The target was a HIT family hydrolase from Bacillales.

Target sequence: MEQQCLGCSLAQSKLPVHKIYENDYISCFLDHDPYNEGHVLILPKAHIVEFDTMDEDTTKAVMDATKLISRAVKLAYQPDGITVCQNGGTFNELTHYHMHVVPRYEGDDFADFYNDVPLENDELKQKLPETAKVLSKVVEDITYNIR

Starting binder: NEEERREELLELLPILKNDLEKMKEKAGRSRLSEAEKDRLIDIAESAINEELSVDELEEKVREIYEGGDFWRFFRR

Folding the sequences together gives this model.
């Protein structure tokens, strides 16, 4: 049974986001205070808080989406690496499960990801609509060319 | 259509307000500031009076959870 929360409303397209991809199980959209261009969040559409309570079908969908988004980010931006991470318990302040896919480059200080201040990269924030279009197109190309 | 989307956004604003208050309470923070409440009221009035396009309304709604203290709820 679906419960109402902010994360549910975002994942179910009731509230606007910079959407990259979605299917029946998950929604992928850009973090609005991005660490780097192409920083994506992956949320289940069902109200799920803790990773270890997730049913098998949703778990597969989240992990498949994480792989897909990681591939799209690599194609679009050629980062030096990708961090995937999630937080649980009191450290998940949205209270709705979400997986991060974060492009990373040599020299970046990833400790900044966890600082208690906004990153406020105005250039990246202004580009969010464009970034979403770029990544949506890459994801579309990948899914069209299923092996 | 645009009229249906305006009505949907209007119905969502009280739900959004309650969700944001719950998130602040869980994080041990104060309730919504008067400025945050005023932004929600302004959006509702703009939608009722048809002062903004649907695209402009969606942008303003998105800005509510993109700004202030709410950036961290996604980062975490």
């Amino acid at each position: 049974m679906e419960q109402q929360c902010l994360g549910c409303s975002l994942a179910q397209s009731k509230l606007p986001v910079h959407k990259i991809y979605e299917n029946d199980y998950i929604s992928c959209f850009l973090d609005h205070d991005p660490y780097n261009e192409g920083h994506v969040l992956i949320l289940p559409k069902a109200h799920i808080v803790e990773f270890d309570t997730m049913d098998e079908d949703t778990t597969k969908a989240v992990m498949d989406a994480t792989k897909l988004i990681s591939r799209a980010v690599k194609l679009a931006y050629q980062p030096d690496g990708i961090t995937v991470c999630q937080n649980g318990g009191t450290f998940n302040e949205l209270t709705h499960y979400h997986m991060h896919v974060v492009p990373r480059y040599e020299g970046d200080d990833f400790a900044d990801f966890y600082n208690d201040v906004p990153l406020e990269n105005d250039e990246l924030k202004q580009k969010l609509p464009e970034t979403a279009k770029v990544l949506s197109k890459v994801v579309e190309d990948i899914t069209y060319n299923i092996r | 259509n645009e009229e249906e989307r305006r009505e949907e956004l209007l119905e969502l604003l009280p739900i959004l307000k309650n969700d944001l208050e719950k998130m602040k309470e869980k994080a041990g923070r104060s309730r919504l500031s008067e400025a945050e409440k005023d932004r929600l009221i302004d959006i509702a009035e703009s939608a009722i009076n048809e002062e903004l396009s649907v695209d402009e309304l969606e942008e303003k709604v998105r800005e509510i959870y993109e700004g202030g203290d709410f950036w961290r709820f996604f980062r975490r």

All structures and outcomes here came from computational prediction, not from measurement.

## Variant 1: L12->Y

L12, in the binder's first helix, rested against target K14. The L12->Y variant lost predicted binding strength against the starting design. It could not be placed reliably, so crowding by the larger ring was only a possible explanation.

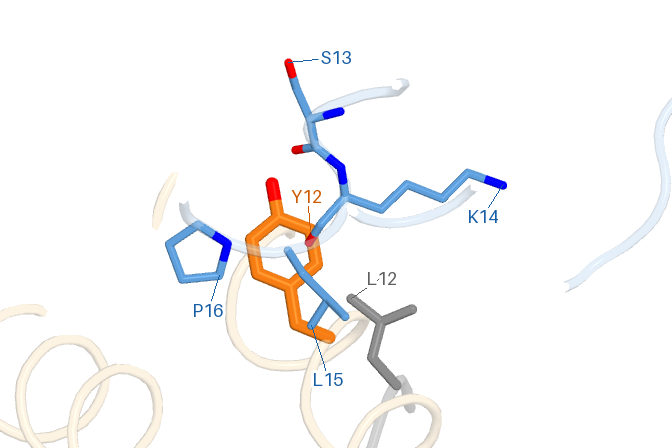
L12->Y on the earlier pose, with the old side chain gray, the new one orange and target S13 to P16 blue. Each close-up shows one of several predicted models, with close polar atoms joined by dashes; the text goes by what most predictions agree on, which may be fewer bonds.

## Variant 2: R29->I, E58->L, E66->R

Binder loop residue R29 grazed target D116, while E58 and E66 in helix 3 lay against target P16 and H32, respectively. With these edits, the binder was expected to bind far less tightly. All three altered charge, but no dependable structure emerged to explain the loss.

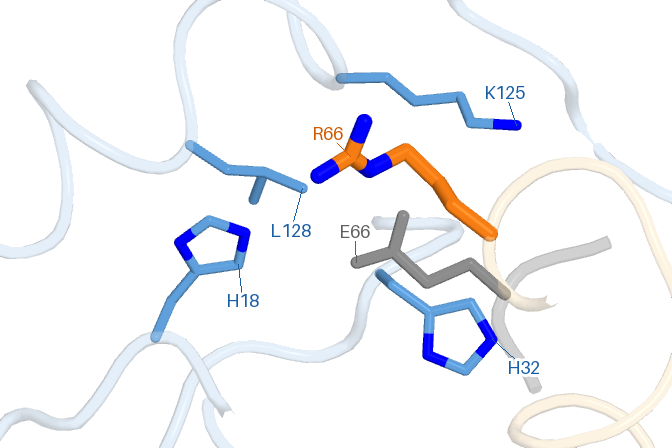
E66->R on the earlier pose, near target H18 and H32.

## Variant 3: I15->F, K26->Q, A27->V

In and just after binder helix 1, I15 brushed target Q4, K26 leaned on target T95, and A27 skimmed target E93. According to the prediction, the edits made the binder much worse at holding the target. Its position was uncertain, and no single edit could be blamed.

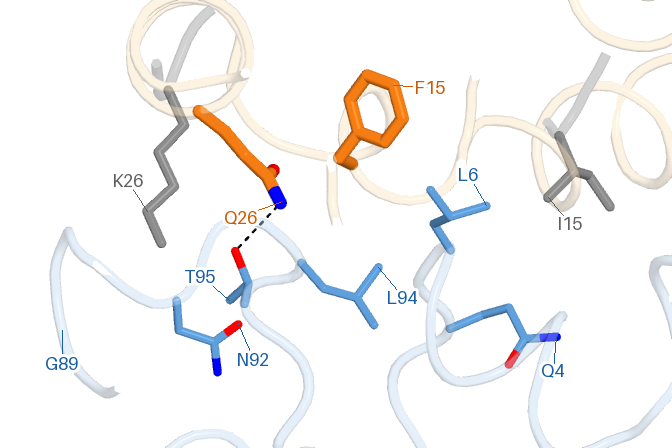
K26->Q and I15->F, with target Q4, L6, L94 and T95.

## Variant 4: Y65->E

Y65, in binder helix 3, covered target L10 and L15 and made hydrogen bonds with target H32 and the P16 backbone. When Y65->E was introduced, the modelled complex was weaker. No trustworthy pose resulted, but a short, charged side chain probably suited the two leucines less well than an aromatic ring.

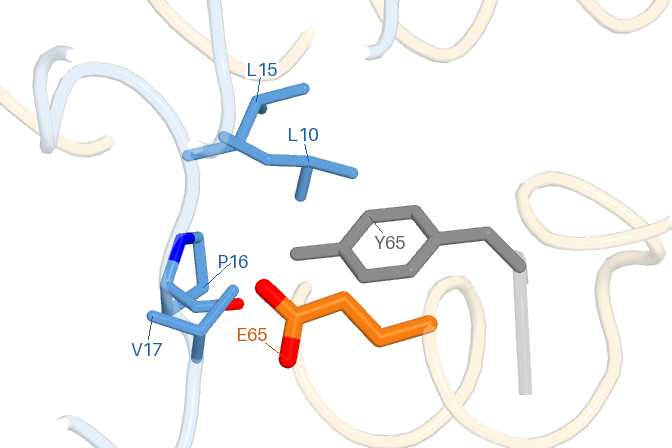
Y65->E on the earlier pose, beside target L10, L15 and P16.

## Variant 5: R62->E

R62, also in binder helix 3, lay against target P16 and H18. With R62->E, the predicted complex seemed far more tightly bound, and this became the working design.

E62 made no lasting contact, but the binder shifted. Its E8 and E11 reached target K14, the latter through a salt bridge, and its I15 met target C5, while its D19 and M23 lost contacts around target L6. Removing the long, positive arginine may have let the binder settle differently.

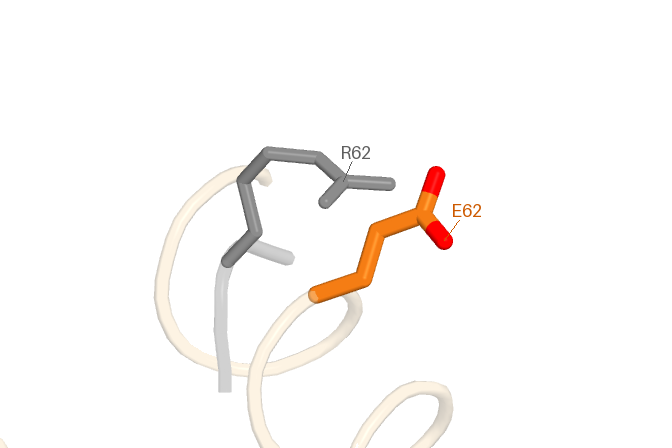
R62->E with the old binder laid onto the new pose, and no target residue close enough to draw.

## Variant 6: F73->L

In the shifted pose, F73 in binder helix 4 only grazed target E93. F73->L made for a better predicted binder and was carried forward. L73 nestled against target E93 and L94, with a backbone-to-backbone hydrogen bond to the latter, and binder F74 gained target L10 and L41. The smaller hydrophobic side chain probably let this helix seat more closely.

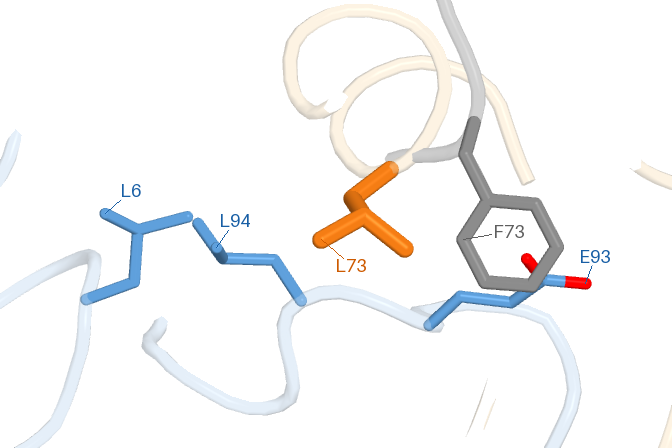
F73->L near target L6, E93 and L94, with the old binder laid onto the new pose.

## Variant 7: N49->D, E59->A, E62->M

Binder N49 in helix 2 and E59 and E62 in helix 3 had no consistent contact with the target. The interaction gained predicted strength over the working design, and all three edits were kept. Only M62 reached the target, at P16. An uncharged, flexible methionine plausibly suited that proline ring, although its contribution was not isolated.

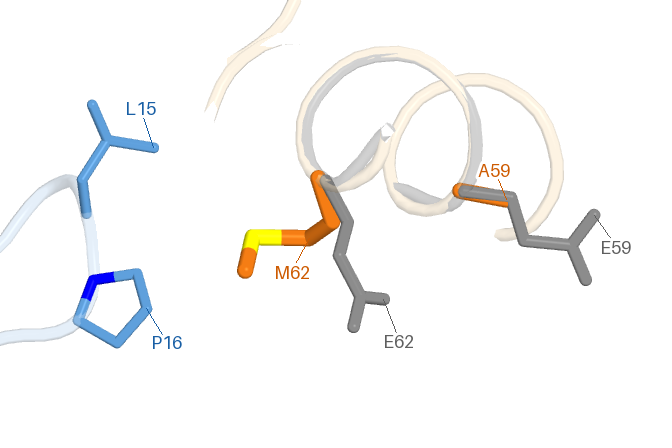
E62->M and E59->A, with target L15 and P16.

## Variant 8: L9->F, I15->V

In binder helix 1, L9 had no regular target partner, while I15 sat against target Q4, C5 and L6. With both edits, the binder was expected to bind less tightly. V15 kept those neighbours and F9 found none, but binder R5 lost its hydrogen bond to the target K14 backbone, perhaps reflecting a small disturbance of the helix.

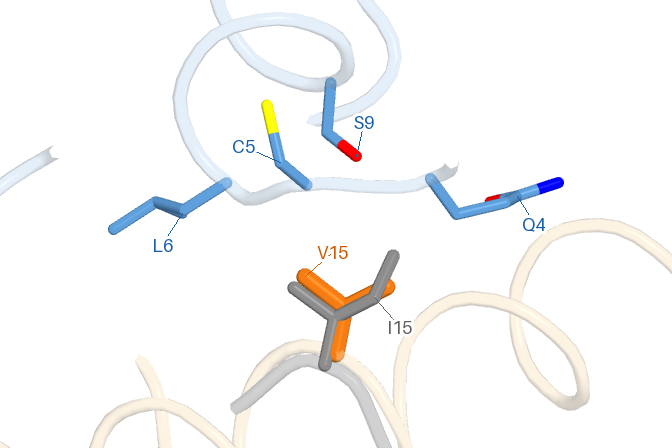
I15->V beside target Q4, C5 and L6.

## Variant 9: L9->F, I15->V, S46->A

The same pair of edits was joined by one at binder S46, a helix 2 residue without a stable target contact. The prediction made this binder much worse at holding the target than the working design. V15 lost target L6, and binder W71 lost target F29. A46 did not engage the target either, so its apparent added cost was probably indirect.

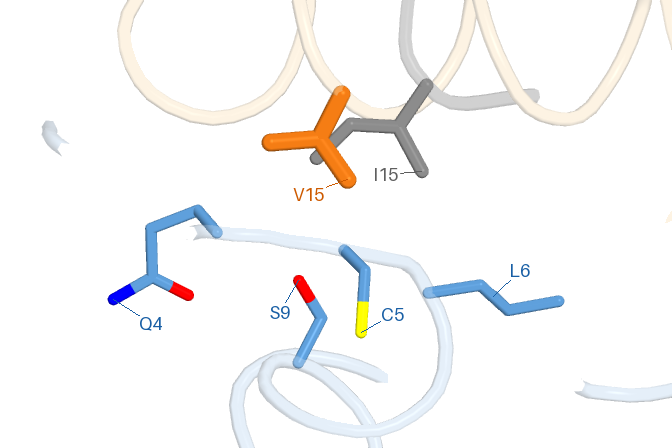
I15->V with target Q4, C5, L6 and S9.

## Variant 10: K26->L, R72->V

Binder K26 formed a salt bridge with target E93, while R72 in helix 4 touched target P118 and hydrogen-bonded to the target D116 backbone. When both edits were introduced, the computed complex was tighter, and it became the working design.

L26 still touched target E93, and V72 kept target P118. Binder loop residues R29 and R31 now bonded to the backbone of target D116 and P118, respectively. Shorter, neutral side chains may together have made room for these arginines.

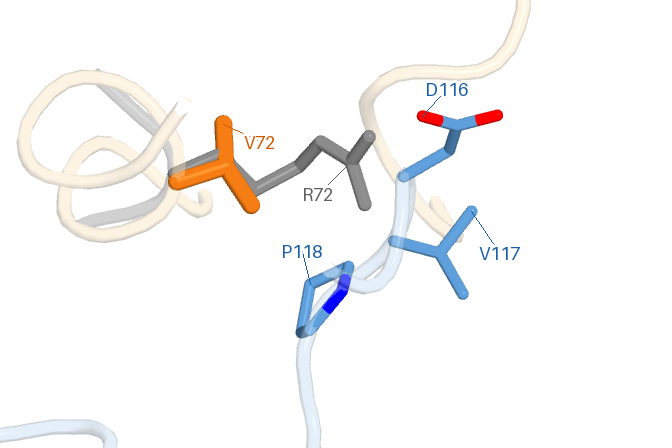
R72->V beside target D116, V117 and P118.

## Variant 11: D19->L, R75->F

D19 in binder helix 1 skimmed target L6. R75, in the binder's tail, formed a salt bridge with target D33 and lay along target F113 and L119. With these edits, the modelled complex seemed far more loosely bound.

L19 stayed marginal, but the pose moved and F75 lay against target L41, E93, L94 and H98. Losing the charge pair probably helped displace the tail, though neither edit was tested alone.

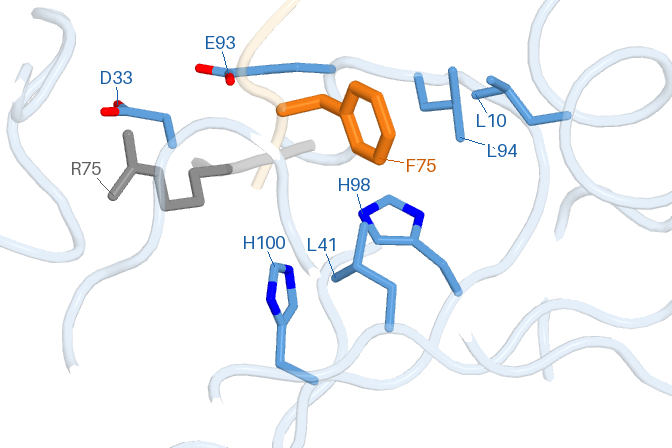
R75->F among target D33, L41, E93, L94 and H98.

## Variant 12: I15->V, S46->A, F74->L

The edits at binder I15 and S46 returned alongside one at F74, whose ring reached from helix 4 into target L10, L41, L43, L94 and H98. The combination made for a far worse predicted binder. L74 kept its backbone hydrogen bonds but no longer packed against target L43 or H98, and V15 retained only target Q4. Leucine may have underfilled the pocket, but the other two edits had already featured in a large loss.

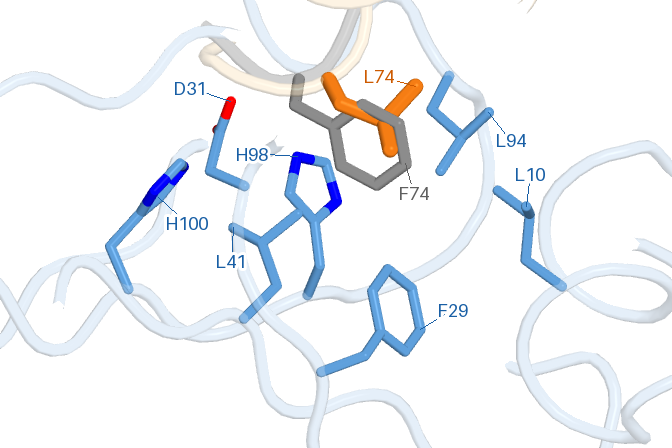
F74->L among target L10, L41, L94, H98 and H100.

## Variant 13: I15->L, K22->A, F74->V

Binder I15 lay against target Q4 to L6, K22 in helix 1 bonded to the target E93 backbone, and F74 filled the leucine-lined pocket. The variant lost a great deal of predicted strength against the working design. No reliable arrangement was found. Valine was plausibly too small for the pocket, although the other edits could have contributed.

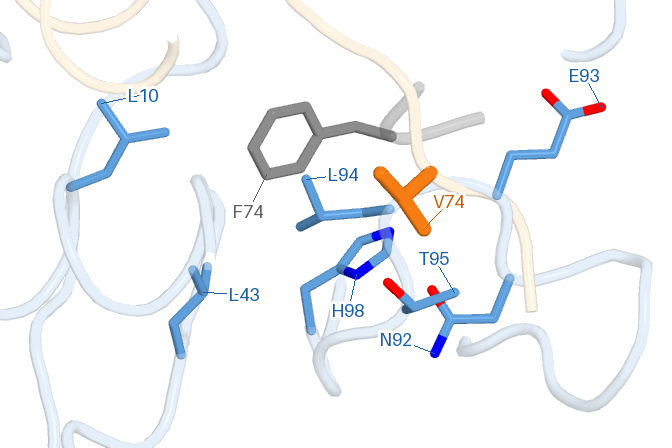
F74->V on the earlier pose, near target L10, L43, L94 and H98.

## Variant 14: I15->V

Here binder I15, against target Q4, C5 and L6, was edited alone. With I15->V, the binder was expected to bind about as tightly, and the working design kept isoleucine. Valine, similarly branched, preserved those contacts. The losses in variants 8, 9 and 12 therefore probably arose from the accompanying edits or their combination with V15.

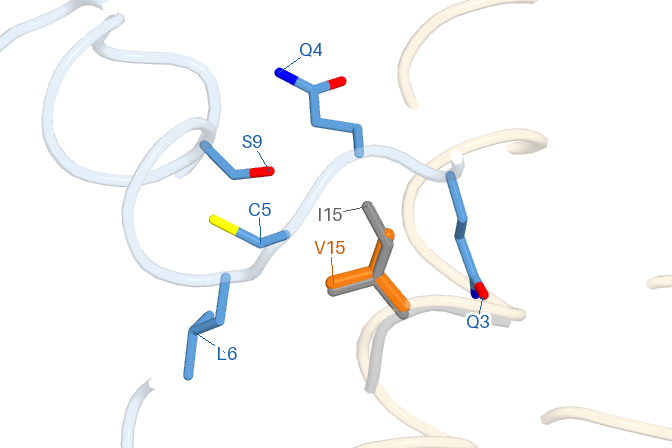
I15->V next to target Q3 to L6.

## Variant 15: R31->Q

Binder R31 stretched along target V117, P118 and E120, bonding to the P118 backbone and forming a salt bridge with E120. According to the prediction, R31->Q made the binder far worse at holding the target. Q31 found no stable partner, and binder R29 lost its bond to target D116. The site seemed to need arginine's reach and positive charge.

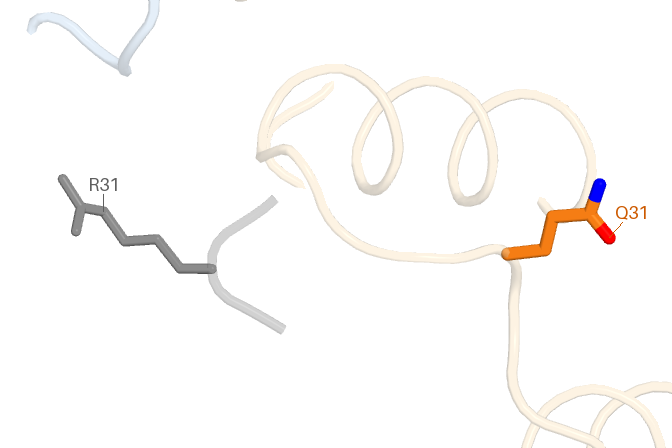
R31->Q with the old binder laid onto the new pose, and no target residue near enough to show.

## Variant 16: R5->Q, I15->L, R31->K

In binder helix 1, R5 bonded to the target K14 backbone and I15 touched target Q4 to L6, while binder R31 held the target loop around E120. When the edits were introduced, the computed complex was much weaker. Its geometry was unresolved, leaving the cause unclear, but keeping a positive charge at position 31 was not enough in this combination.

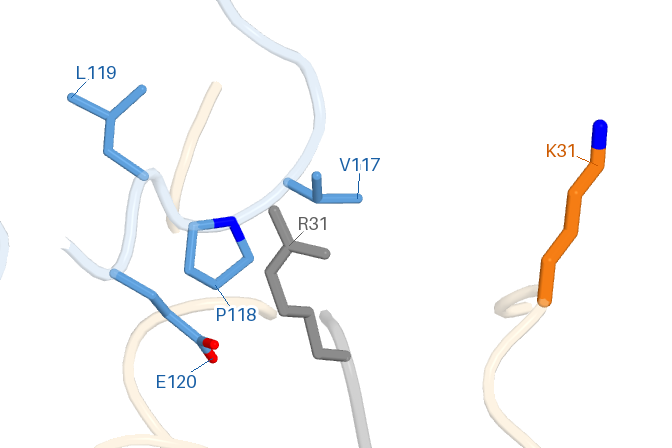
R31->K on the earlier pose, beside target V117 to E120.

## Variant 17: R31->N, Y65->H, L73->H

Binder R31 paired with target E120, Y65 covered target L10, L15 and P16, and L73 adjoined target E93 and L94. With all three replaced, the predicted complex seemed far more loosely bound.

The binder moved. N31 hydrogen-bonded to target E120 without a salt bridge, H65 kept only target L15, and H73 disengaged. The more polar histidines probably suited these patches poorly, but the cost could not be divided among the edits.

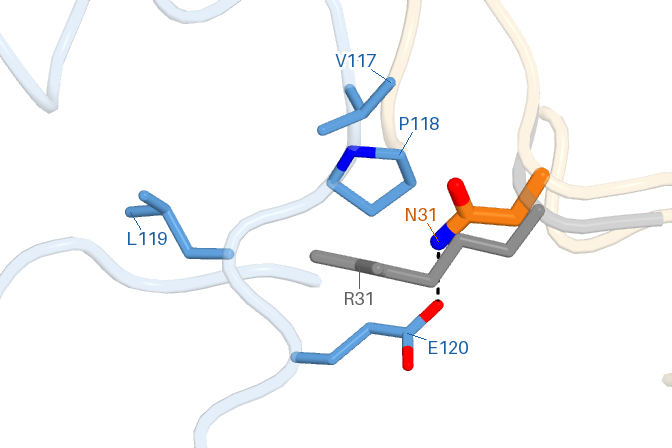
R31->N with target V117, P118, L119 and E120.

## Variant 18: E8->L, I15->L, R31->K

E8 in binder helix 1 leaned on target K14, I15 on target Q4 to L6, and R31 on the target loop around P118. These edits made for a much worse predicted binder. In a shifted pose, L8 lost contact, L15 kept only target Q4, and K31 touched target D116 instead of pairing with E120. Lysine may have lacked arginine's hydrogen-bonding reach, though it was never tested apart from I15->L.

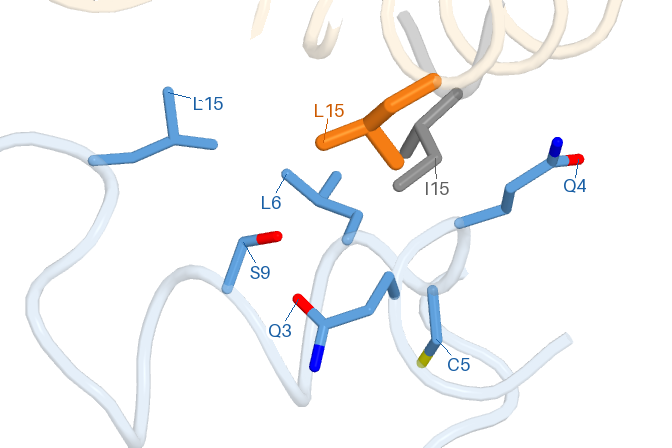
Binder I15->L near target Q4, C5 and L6.

## The resulting design

The best predicted binder was variant 10, far ahead of the start. It carried K26->L, N49->D, E59->A, R62->M (by way of glutamate), R72->V and F73->L.

Final sequence: NEEERREELLELLPILKNDLEKMKELAGRSRLSEAEKDRLIDIAESAIDEELSVDELEAKVMEIYEGGDFWVLFRR

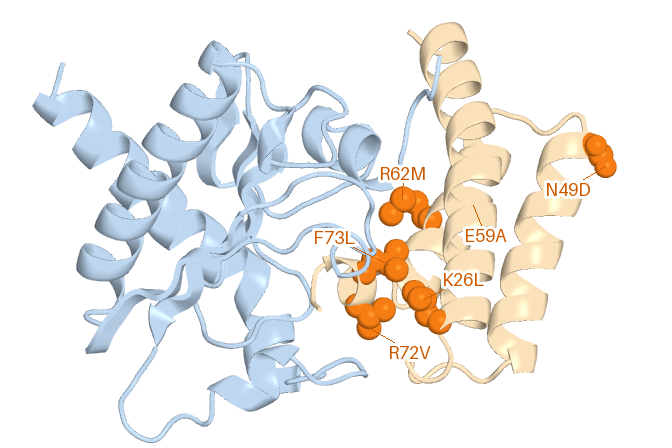
The final complex, with the target pale blue, the binder pale orange and the side chains that differ from the start as orange spheres.

The predictions favored a hydrophobic centre on the binder: a large ring at F74 for the target's leucine-lined pocket, leucine rather than phenylalanine at 73 beside target L94, and tyrosine at 65 over target L10, L15 and P16. Around it, they favored binder arginines at 31 and 75, paired with target E120 and D33. Binder position 15 accepted isoleucine or valine, and position 62 did better with glutamate or methionine than with arginine.

The clearest things to avoid were arginine at 62, glutamate at 65 and glutamine at 31, each supported by a single edit. Shrinking F74, removing the charge of R75, and placing leucine at 15 or lysine at 31 were also disfavored, though only in combination with other edits.